# An antibody Fv against an archaeal MoaD/ThiS family protein

Near the end of the target chain sits an isoleucine, with two prolines before it and only a methionine and two glycines after. What should an antibody place around this greasy tail and the strands beside it? The target is a MoaD/ThiS family protein from a Candidatus Bathyarchaeota archaeon. Every structure and outcome here is computed, and none is measured at the bench.

Target: MIMRVLFKFYGNLMNYFGEKASIEVEEGVTVQEALMKLKLVDGTPAYASIFVNTHLQMFIVFVSGKHADLNTRLKGENVEVTVLPPIMGG

Starting Fv, our first lead: VH: QVHLVQSGAEVKEPGSSVTVSCKASGGSSSFYALSWVRQAPGQGLEWMGGIWFGKGLATSAQRFQGRVTFTADESTTTVYMDLSSLRSDDTAVYYCARMDFGGDDDDDYDFKFGFDSWGQGTLVTVSS VL: EIVMTQSPATLSLSSGERATLSCRASRSVNKFLAWYQQKPGQAPRLLIYDASKLGTGFSARFAGSGSGTEFTLTISSLQSEDSAIYYCQQIDFDSPLTFGQGTKVEIK

Here is the predicted structure of the unmutated complex.
């Protein structure tokens, strides 16, 4: 079953994806698997950027307003996933 | 709704260390950002750094690097600030401040970016 | 580091007047700008978040506006209880958090 995921991004991630990005995935994929399907605004896969420039495990993830993690499985017809970098920078 | 209670005032000698605690009660969020902000007498607010409660990720402002440590005890919902090598210009009121992101209010998933809960402040006096 | 600059340093007005406070960031902080009100002997209170959204327990006489580098706090009809110091603060995810130096609002 195909579901829609709306991503909301903050911080540096907005430079790569904008404030929002929407994709369609199979129900039951993890947050990480859904993130790996994203493309940058220039159309290149985000996978290389995530591995090379960003430690995904440091981001704070919410699924439909509830704290979650990269291994959380997505279910339903539509879901919102919010991705925050650690606030307060480095 | 969330109440932050800080440890009591301290009088310290130069060169010593201080620990200020910040205990949360109320609220339902299991993850939040907690910052430490100090204010010297008659001065403005200065961000010292902070911690993600629940993840143990901490950052300090550069001027405090090497002197300040932030830790959390999840079992007691308490965050600690340890400041070492105290000097007279460390005399200030030290505040903890908390930012919750997800709300349990309605189905609104828009996040709030602002520190909406503050402790009462802890005066640390470093004798000259 | 993002430098936050507030003006004026002190704003002295009569009750009922409109107060306008400015906050400038040294580089864009998008909408991630908060305002705090602090009265003597008290902790700061979150007055405005996300540049323009009103904090809990504050009157709609307070309004925030701006984005990017220029932000404004307006008090439409100044009341005696509004006498306080007001701080802006940026919440940038890529740099340390910083406050402006504050604007003191006084009632003549």
């Amino acid at each position: 079953m195909i579901m829609r995921v709306l991503f909301k991004f903050y911080g540096n991630l907005m430079n790569y994806f904008g404030e929002k990005a929407s994709i369609e995935v199979e129900e039951g994929v993890t947050v990480q698997e859904a993130l790996m399907k994203l493309k940058l605004v220039d159309g290149t896969p985000a996978y290389a950027s995530i591995f090379v420039n960003t430690h995904l495990q440091m981001f704070i993830v919410f699924v439909s307003g509830k704290h979650a993690d990269l291994n959380t499985r997505l279910k339903g017809e539509n879901v919102e996933v919010t991705v925050l970098p650690p606030i307060m920078g480095g | 709704q969330v109440h932050l209670v800080q440890s009591g005032a301290e009088v310290k000698e130069p060169g010593s260390s201080v620990t200020v605690s910040c205990k949360a009660s109320g609220g339902s969020s299991s993850f939040y950002a907690l910052s430490w902000v100090r204010q010297a007498p008659g001065q403005g607010l200065e961000w010292m750094g902070g911690i993600w409660f629940g993840k143990g990720l901490a950052t300090s402002a550069q001027r405090f690097q090497g002197r300040v440590t932030f830790t959390a005890d999840e079992s007691t919902t308490t965050v600690y600030m340890d400041l070492s090598s105290l000097r007279s210009d460390d005399t200030a009121v030290y505040y903890c401040a908390r930012m919750d992101f997800g709300g349990d209010d309605d189905d609104d998933y828009d996040f709030k970016f602002g520190f909406d809960s503050w402790g009462q402040g802890t005066l640390v006096t470093v004798s000259s | 580091e993002i430098v936050m600059t507030q003006s004026p340093a002190t704003l002295s007005l009569s009750s009922g007047e409109r107060a306008t406070l400015s906050c400038r960031a040294s580089r864009s902080v998008n909408k991630f700008l908060a305002w705090y009100q602090q009265k003597p002997g008290q902790a700061p209170r979150l007055l405005i978040y996300d540049a323009s959204k009103l904090g809990t327990g504050f009157s709609a006489r307070f309004a925030g506006s701006g984005s990017g580098t220029e932000f404004t706090l307006t008090i439409s009809s100044l009341q005696s209880e509004d006498s306080a110091i007001y701080y802006c603060q940026q919440i940038d995810f890529d740099s340390p958090l910083t406050f402006g130096q504050g604007t003191k609002v006084e009632i003549k």

HC and LC mark the antibody's heavy and light chains, and residues without either label belong to the target. Numbering is sequential along each chain.

## The rim and the tail

Problem: Step 1 is HC F31N + LC L97F. The old side chains rest on H67 and M88, respectively. Is predicted binding stronger or weaker?

Solution: Much weaker, with no reliable pose. Losing a ring or crowding the tail could be responsible.

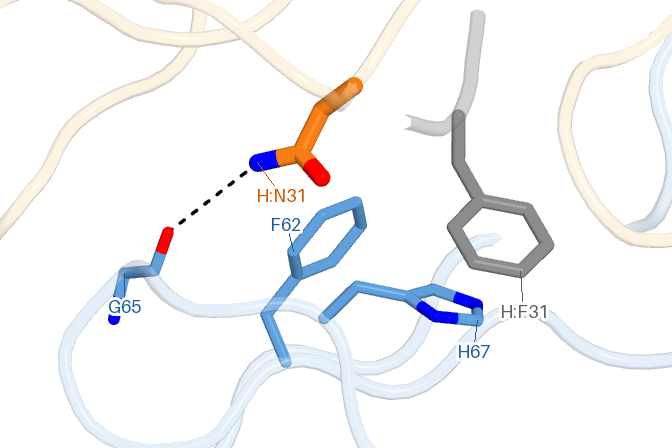
HC F31N near F62, G65 and H67, with the old side chain gray, the new one orange and target residues blue. In every panel, a dashed line is a polar contact in that particular model; the text counts only contacts that most of the models share.

Problem: Step 2 is HC F31N + HC Y109D + HC F111E + LC F93Y. The old rings touch, in order, H67; S64, G65 and E80; F62 and T82; and Y10, G11 and the tail. Is the variant predicted to be better, worse or the same?

Solution: Far worse, and its placement is uncertain. Trading rings for acids near E80 plausibly sacrifices packing and adds repulsion.

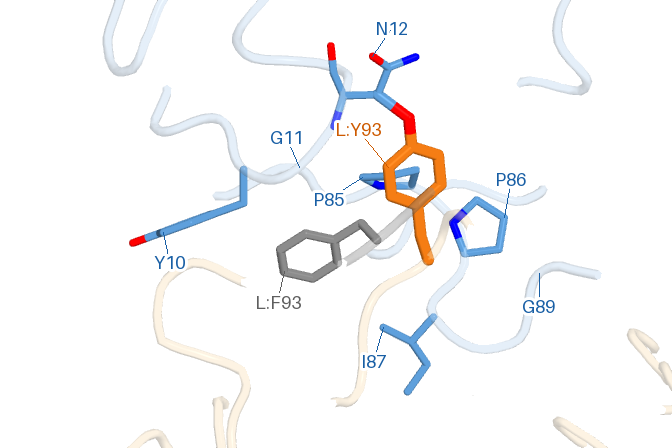
LC F93Y among Y10, G11, P85 and I87.

Problem: Step 3 is HC G50D, where glycine only grazes M88. Does it reduce predicted affinity?

Solution: Yes. Aspartate brushes I87 and M88, nonpolar neighbors that probably compensate poorly for its lost water.

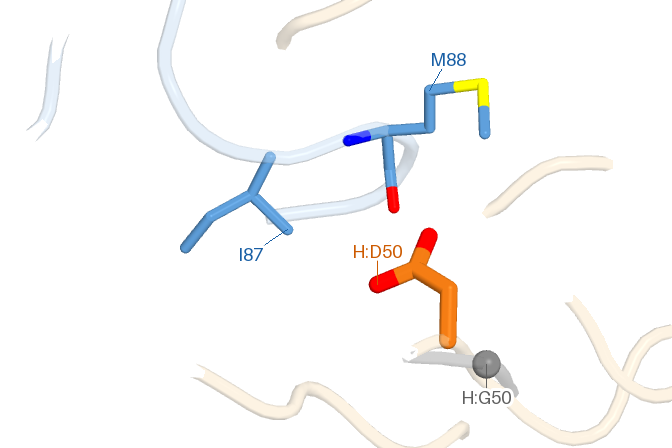
HC G50D beside I87 and M88.

Problem: Step 4 is HC F31I + HC Y109S + HC F113P + LC I91R. HC F31 meets H67, HC Y109 lies by E80, HC F113 covers Y10, L84 and I87, and LC I91 skims I87. What is the predicted effect on binding?

Solution: Strongly negative, with no dependable pose. Three rings vanish and a charge arrives near I87, so blame cannot be assigned.

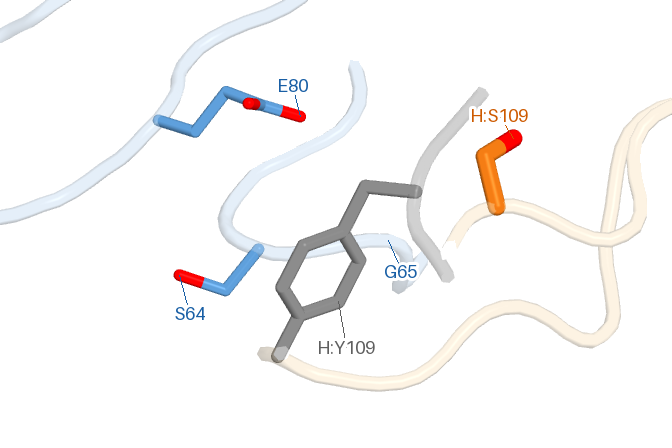
HC Y109S, overlaid on the lead's pose, with S64, G65 and E80.

Problem: Step 5 is LC S95R. Serine lightly touches M88 and G89. Should we expect stronger or weaker binding?

Solution: Neither. Arginine merely brushes G89, apparently finding no useful partner.

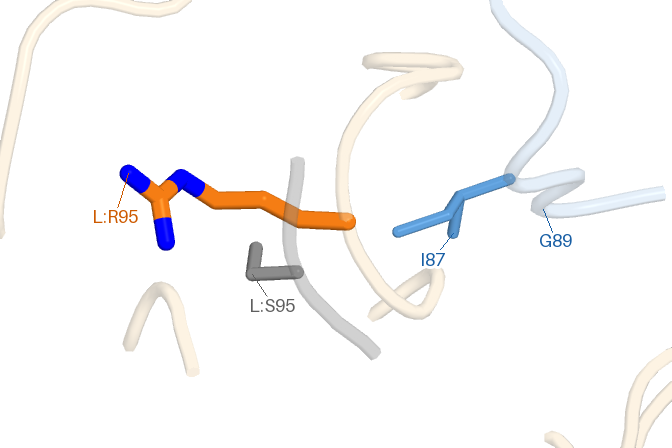
LC S95R near I87 and G89.

## The strands and their neighboring loops

Problem: Step 6 is HC F113H + LC S95M. The phenylalanine sits against Y10, L84 and I87, while the serine skims the tail. How does predicted binding compare with the current lead's?

Solution: Far worse, with no trustworthy pose. Polar histidine in a greasy patch is the likelier cause, though it is not tested alone.

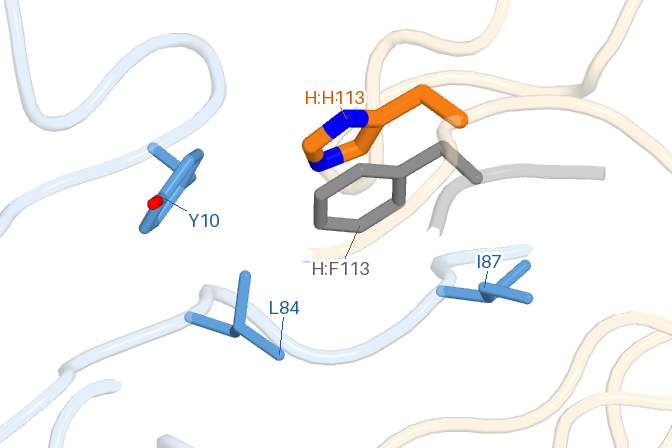
HC F113H with Y10, L84 and I87.

Problem: Step 7 is HC S30D + HC A33F + HC F111Y + LC N30R. HC S30 has no steady contact, HC A33 grazes M88, HC F111 lies on F62 and T82, and LC N30 brushes M14 and E19. Does predicted affinity fall?

Solution: No, it rises, and this becomes the current lead. HC F33 presses on I87, HC Y111 adds G65, and LC R30 rests on M14 and hydrogen-bonds to N15. HC D30 stays unengaged. Fuller packing probably helps, but the credit is shared.

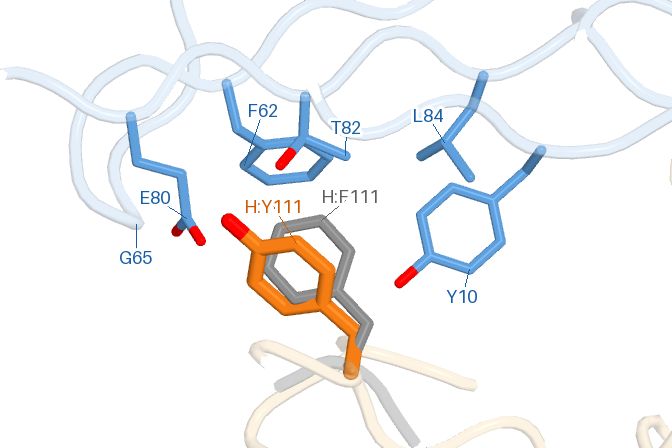
HC F111Y near F62, G65 and T82.

Problem: Step 8 is HC D110G. In this lead, the aspartate only grazes K8. What is the predicted effect?

Solution: Neutral, so the lead stands. Glycine makes no steady contact, suggesting that this acid contributes little.

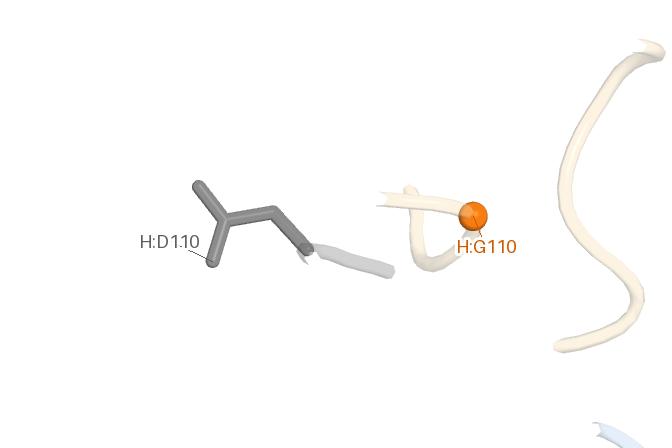
HC D110G, with the old binder overlaid on the new pose and no target residue close enough to draw.

Problem: Step 9 is LC F93L. The ring contacts L84, P85 and I87, and its backbone hydrogen-bonds with those of I87 and M88. Is modelled binding stronger or weaker?

Solution: Stronger, and leucine is carried forward. It keeps the same contacts, so they do not explain the gain; perhaps its shape fits more comfortably.

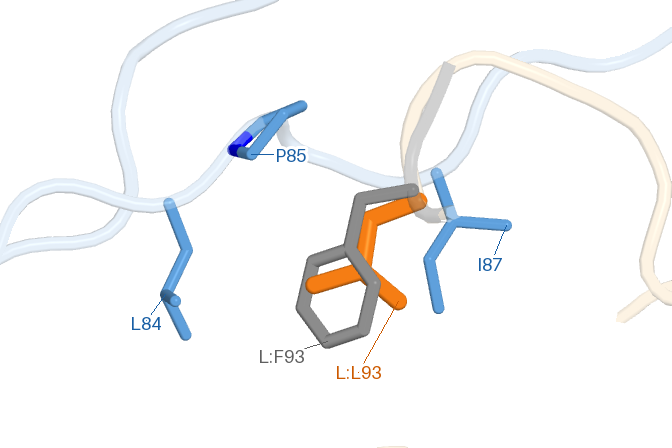
LC F93L against L84, P85 and I87.

Problem: Step 10 is HC T59R + HC Y109H. Threonine touches I87 and bonds to the G89 backbone. Tyrosine lies along S64, G65 and E80, with a backbone hydrogen bond to E80. Is the prediction better, worse or unchanged?

Solution: Better, and both mutations join the lead. HC R59 lies against I87 and hydrogen-bonds to its backbone. HC H109 bonds to E80 and, through backbone, to K8. Either may help by matching exposed polar groups.

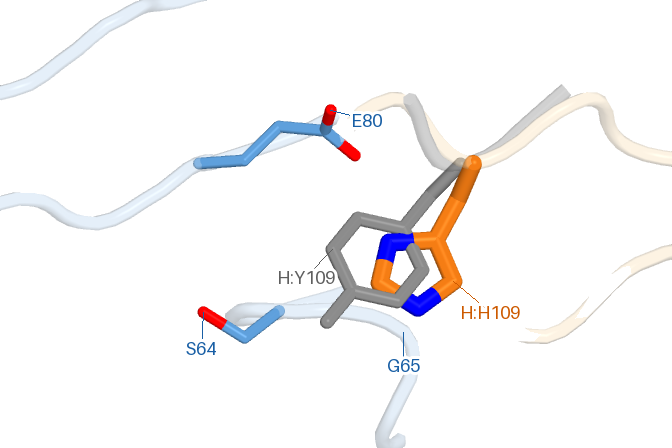
HC Y109H near S64, G65 and E80.

## The aromatic contacts

Problem: Step 11 is HC F33Y + LC F32Y. These rings rest on I87 and Y10, respectively. Do two hydroxyls reduce predicted affinity?

Solution: Yes. Both rings keep their partners, but HC R59 loses its hold on I87. One hydroxyl may disturb that neighborhood.

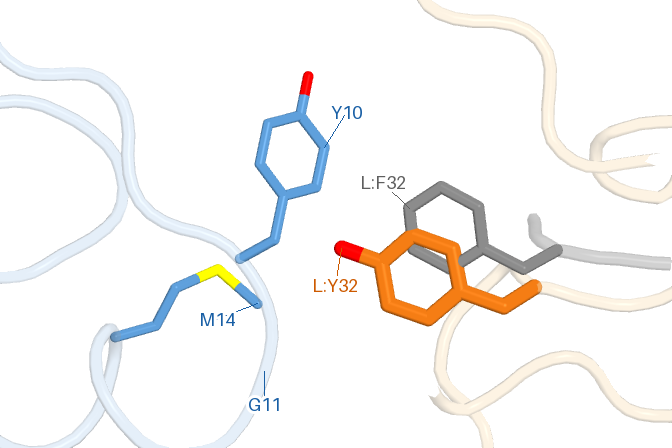
LC F32Y with Y10, G11 and M14.

Problem: Step 12 is HC Y111F, at the ring covering F62 and T82. What is the computed effect on binding?

Solution: Neutral, and tyrosine stays. Phenylalanine keeps both contacts and adds L84. The hydroxyl seems dispensable, so the gain in step 7 probably came from other mutations.

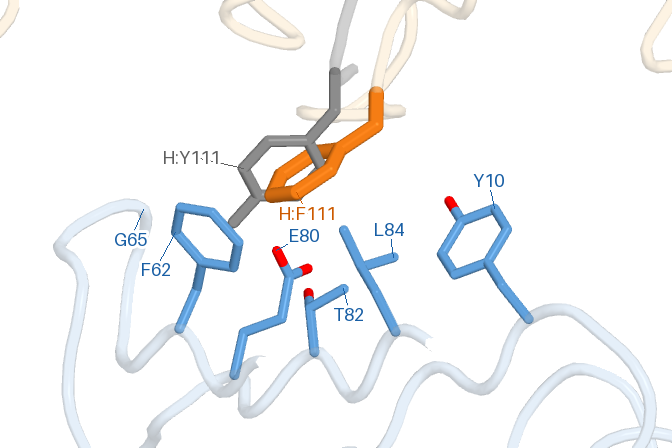
HC Y111F over F62, T82 and L84.

Problem: Step 13 is HC F31L + HC W52Y + HC D107G + LC D94L. HC F31 covers I60, F62 and H67; HC W52 spans I60, P86 and I87; HC D107 grazes E80; and LC D94 meets G11 and N12. Is predicted binding stronger or weaker?

Solution: Far weaker, with no credible pose. Smaller side chains may underfill the surface by I60, and tryptophan's hydrogen bond to the P86 backbone is also at risk.

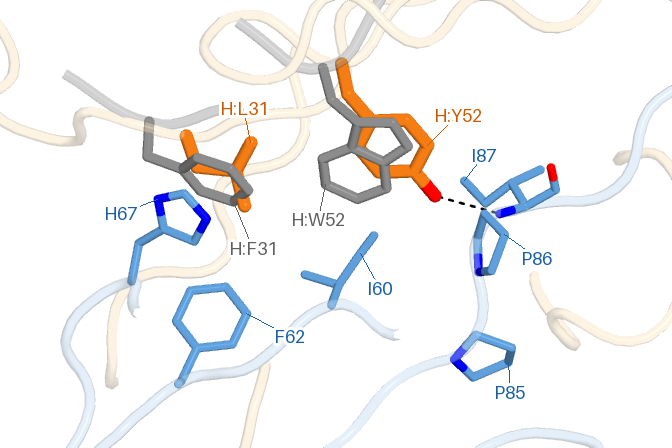
HC W52Y and HC F31L around I60, F62, H67, P86 and I87.

## The tail backbone and the charged edge

Problem: Step 14 is HC D107P + HC H109T + HC Y111F + LC L93G. The old residues respectively brush E80, bond to K8 and E80, cover F62 and T82, and nestle against L84, P85 and I87. Is the variant predicted to be better, worse or the same?

Solution: Far worse. LC G93 keeps the backbone bonds but loses the packing, and HC T109 loses both hydrogen bonds. Those losses are likely causes, since HC Y111F alone is neutral.

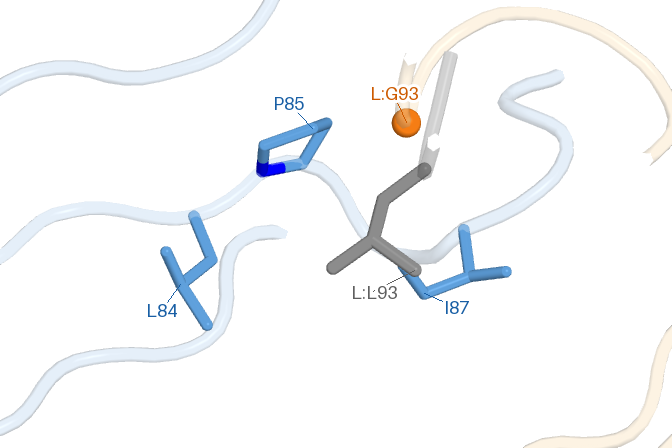
LC L93G beside L84, P85 and I87.

Problem: Step 15 is HC G54L + HC R59M + LC S95F + LC P96N. HC G54 skims H67, HC R59 holds I87, LC S95 brushes the tail, and LC P96 rests on G89. Does predicted affinity drop?

Solution: Yes, sharply. LC N96 gains hydrogen bonds to the M88 and G89 backbone, but HC M59 only grazes the tail, and the other newcomers touch little. The new bonds may not repay the lost grip on I87.

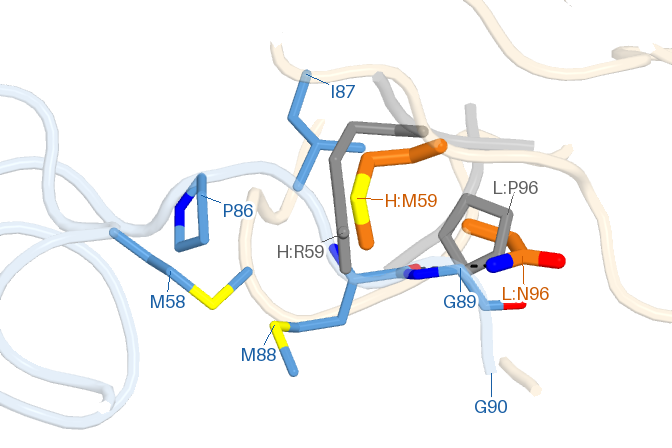
HC R59M and LC P96N around I87, M88 and G89.

Problem: Step 16 is HC L57Y + HC D108L. Leucine contacts M58 and P86, while aspartate sits near the like-charged E80. What is the predicted effect?

Solution: Negative. HC L108 removes the repulsion and meets L6, K20 and E80, but HC Y57 loses P86, and HC K55 releases Q57 and M58. Tyrosine may be displacing that loop.

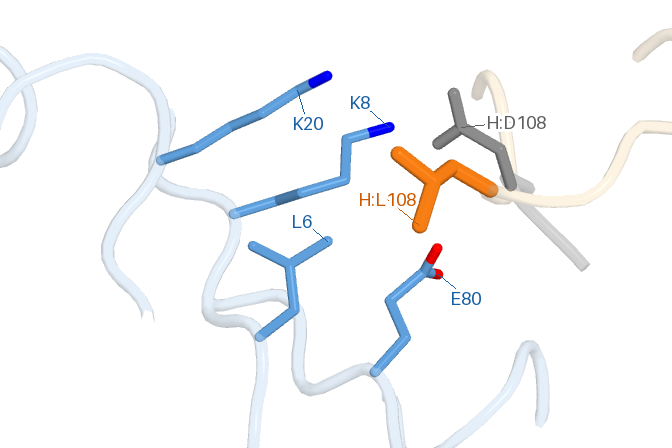
HC D108L with L6, K8, K20 and E80.

## Around target Y10

Problem: Step 17 is HC W52I + HC H109R + HC Y111M + LC R30K. In order, the old residues engage I60, P86 and I87; K8 and E80; F62 and T82; and M14. Should binding be stronger or weaker in the model?

Solution: Much weaker. HC M111 adds Y10 and LC K30 keeps M14, but HC I52 retains only I87, and HC R109 misses E80. Losing tryptophan's broad ring and hydrogen bond is a plausible cause.

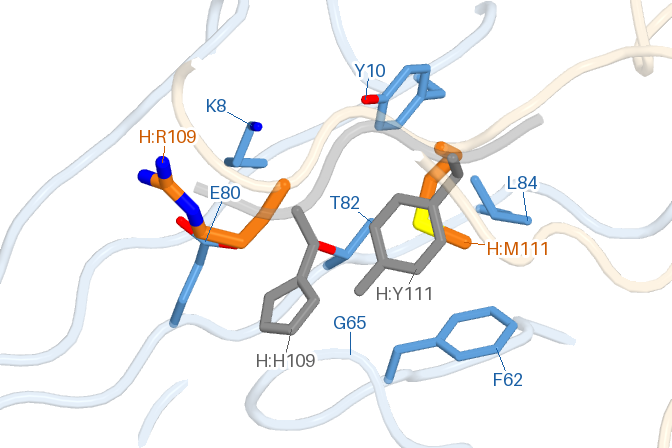
HC Y111M and HC H109R near K8, Y10, F62, E80 and T82.

Problem: Step 18 is LC F32Y alone, at the ring on Y10. Is predicted binding better, worse or the same?

Solution: About the same, so the lead stands. Tyrosine keeps the contact, which points to HC F33Y as the likely trouble in step 11.

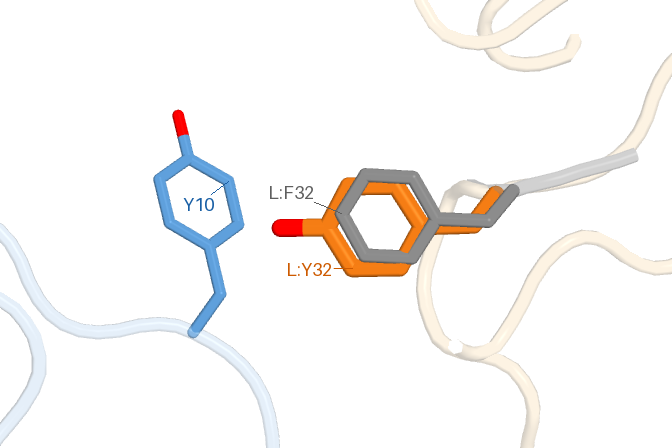
LC F32Y beside Y10.

## What the target wants

The best design is the lead from step 10, carrying HC S30D + HC A33F + HC T59R + HC Y109H + HC F111Y + LC N30R + LC F93L. It is predicted to bind far better than the start, with a confidently modelled interface.

Final Fv: VH: QVHLVQSGAEVKEPGSSVTVSCKASGGSSDFYFLSWVRQAPGQGLEWMGGIWFGKGLARSAQRFQGRVTFTADESTTTVYMDLSSLRSDDTAVYYCARMDFGGDDDDDHDYKFGFDSWGQGTLVTVSS VL: EIVMTQSPATLSLSSGERATLSCRASRSVRKFLAWYQQKPGQAPRLLIYDASKLGTGFSARFAGSGSGTEFTLTISSLQSEDSAIYYCQQIDLDSPLTFGQGTKVEIK

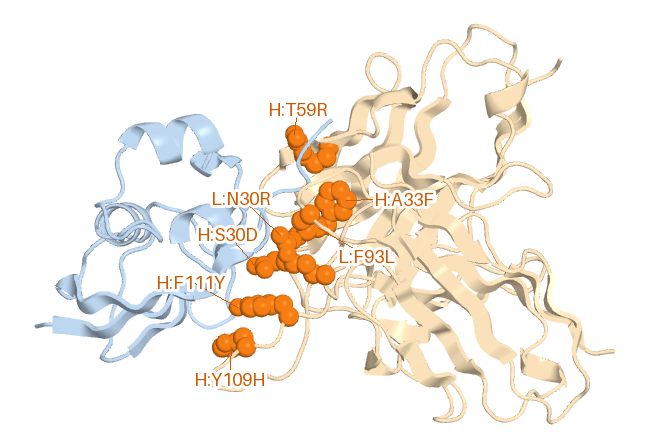
The final complex, with the target pale blue, the binder pale orange and side chains that differ from the start as orange spheres.

The predictions favor enclosing I87 with nonpolar side chains: HC F33, HC W47, HC W52, LC L93 and LC L97. At LC 93, leucine beats phenylalanine. They also favor hydrogen bonds to the tail backbone, supplied by HC W52, HC R59 and LC L93.

Beside the tail, the favored design keeps HC F31 over I60, F62 and H67, and HC F113 on Y10. Phenylalanine or tyrosine serves at HC 111 and LC 32. Its polar edge sets HC H109 against K8 and E80, while HC 110 and LC 95 tolerate the single mutations tried.

The predictions argue against an acid at HC 50 and probably a hydroxyl at HC 33. Replacing HC F31, HC W52 or HC F113 also looks risky, though that evidence comes only from combined mutations.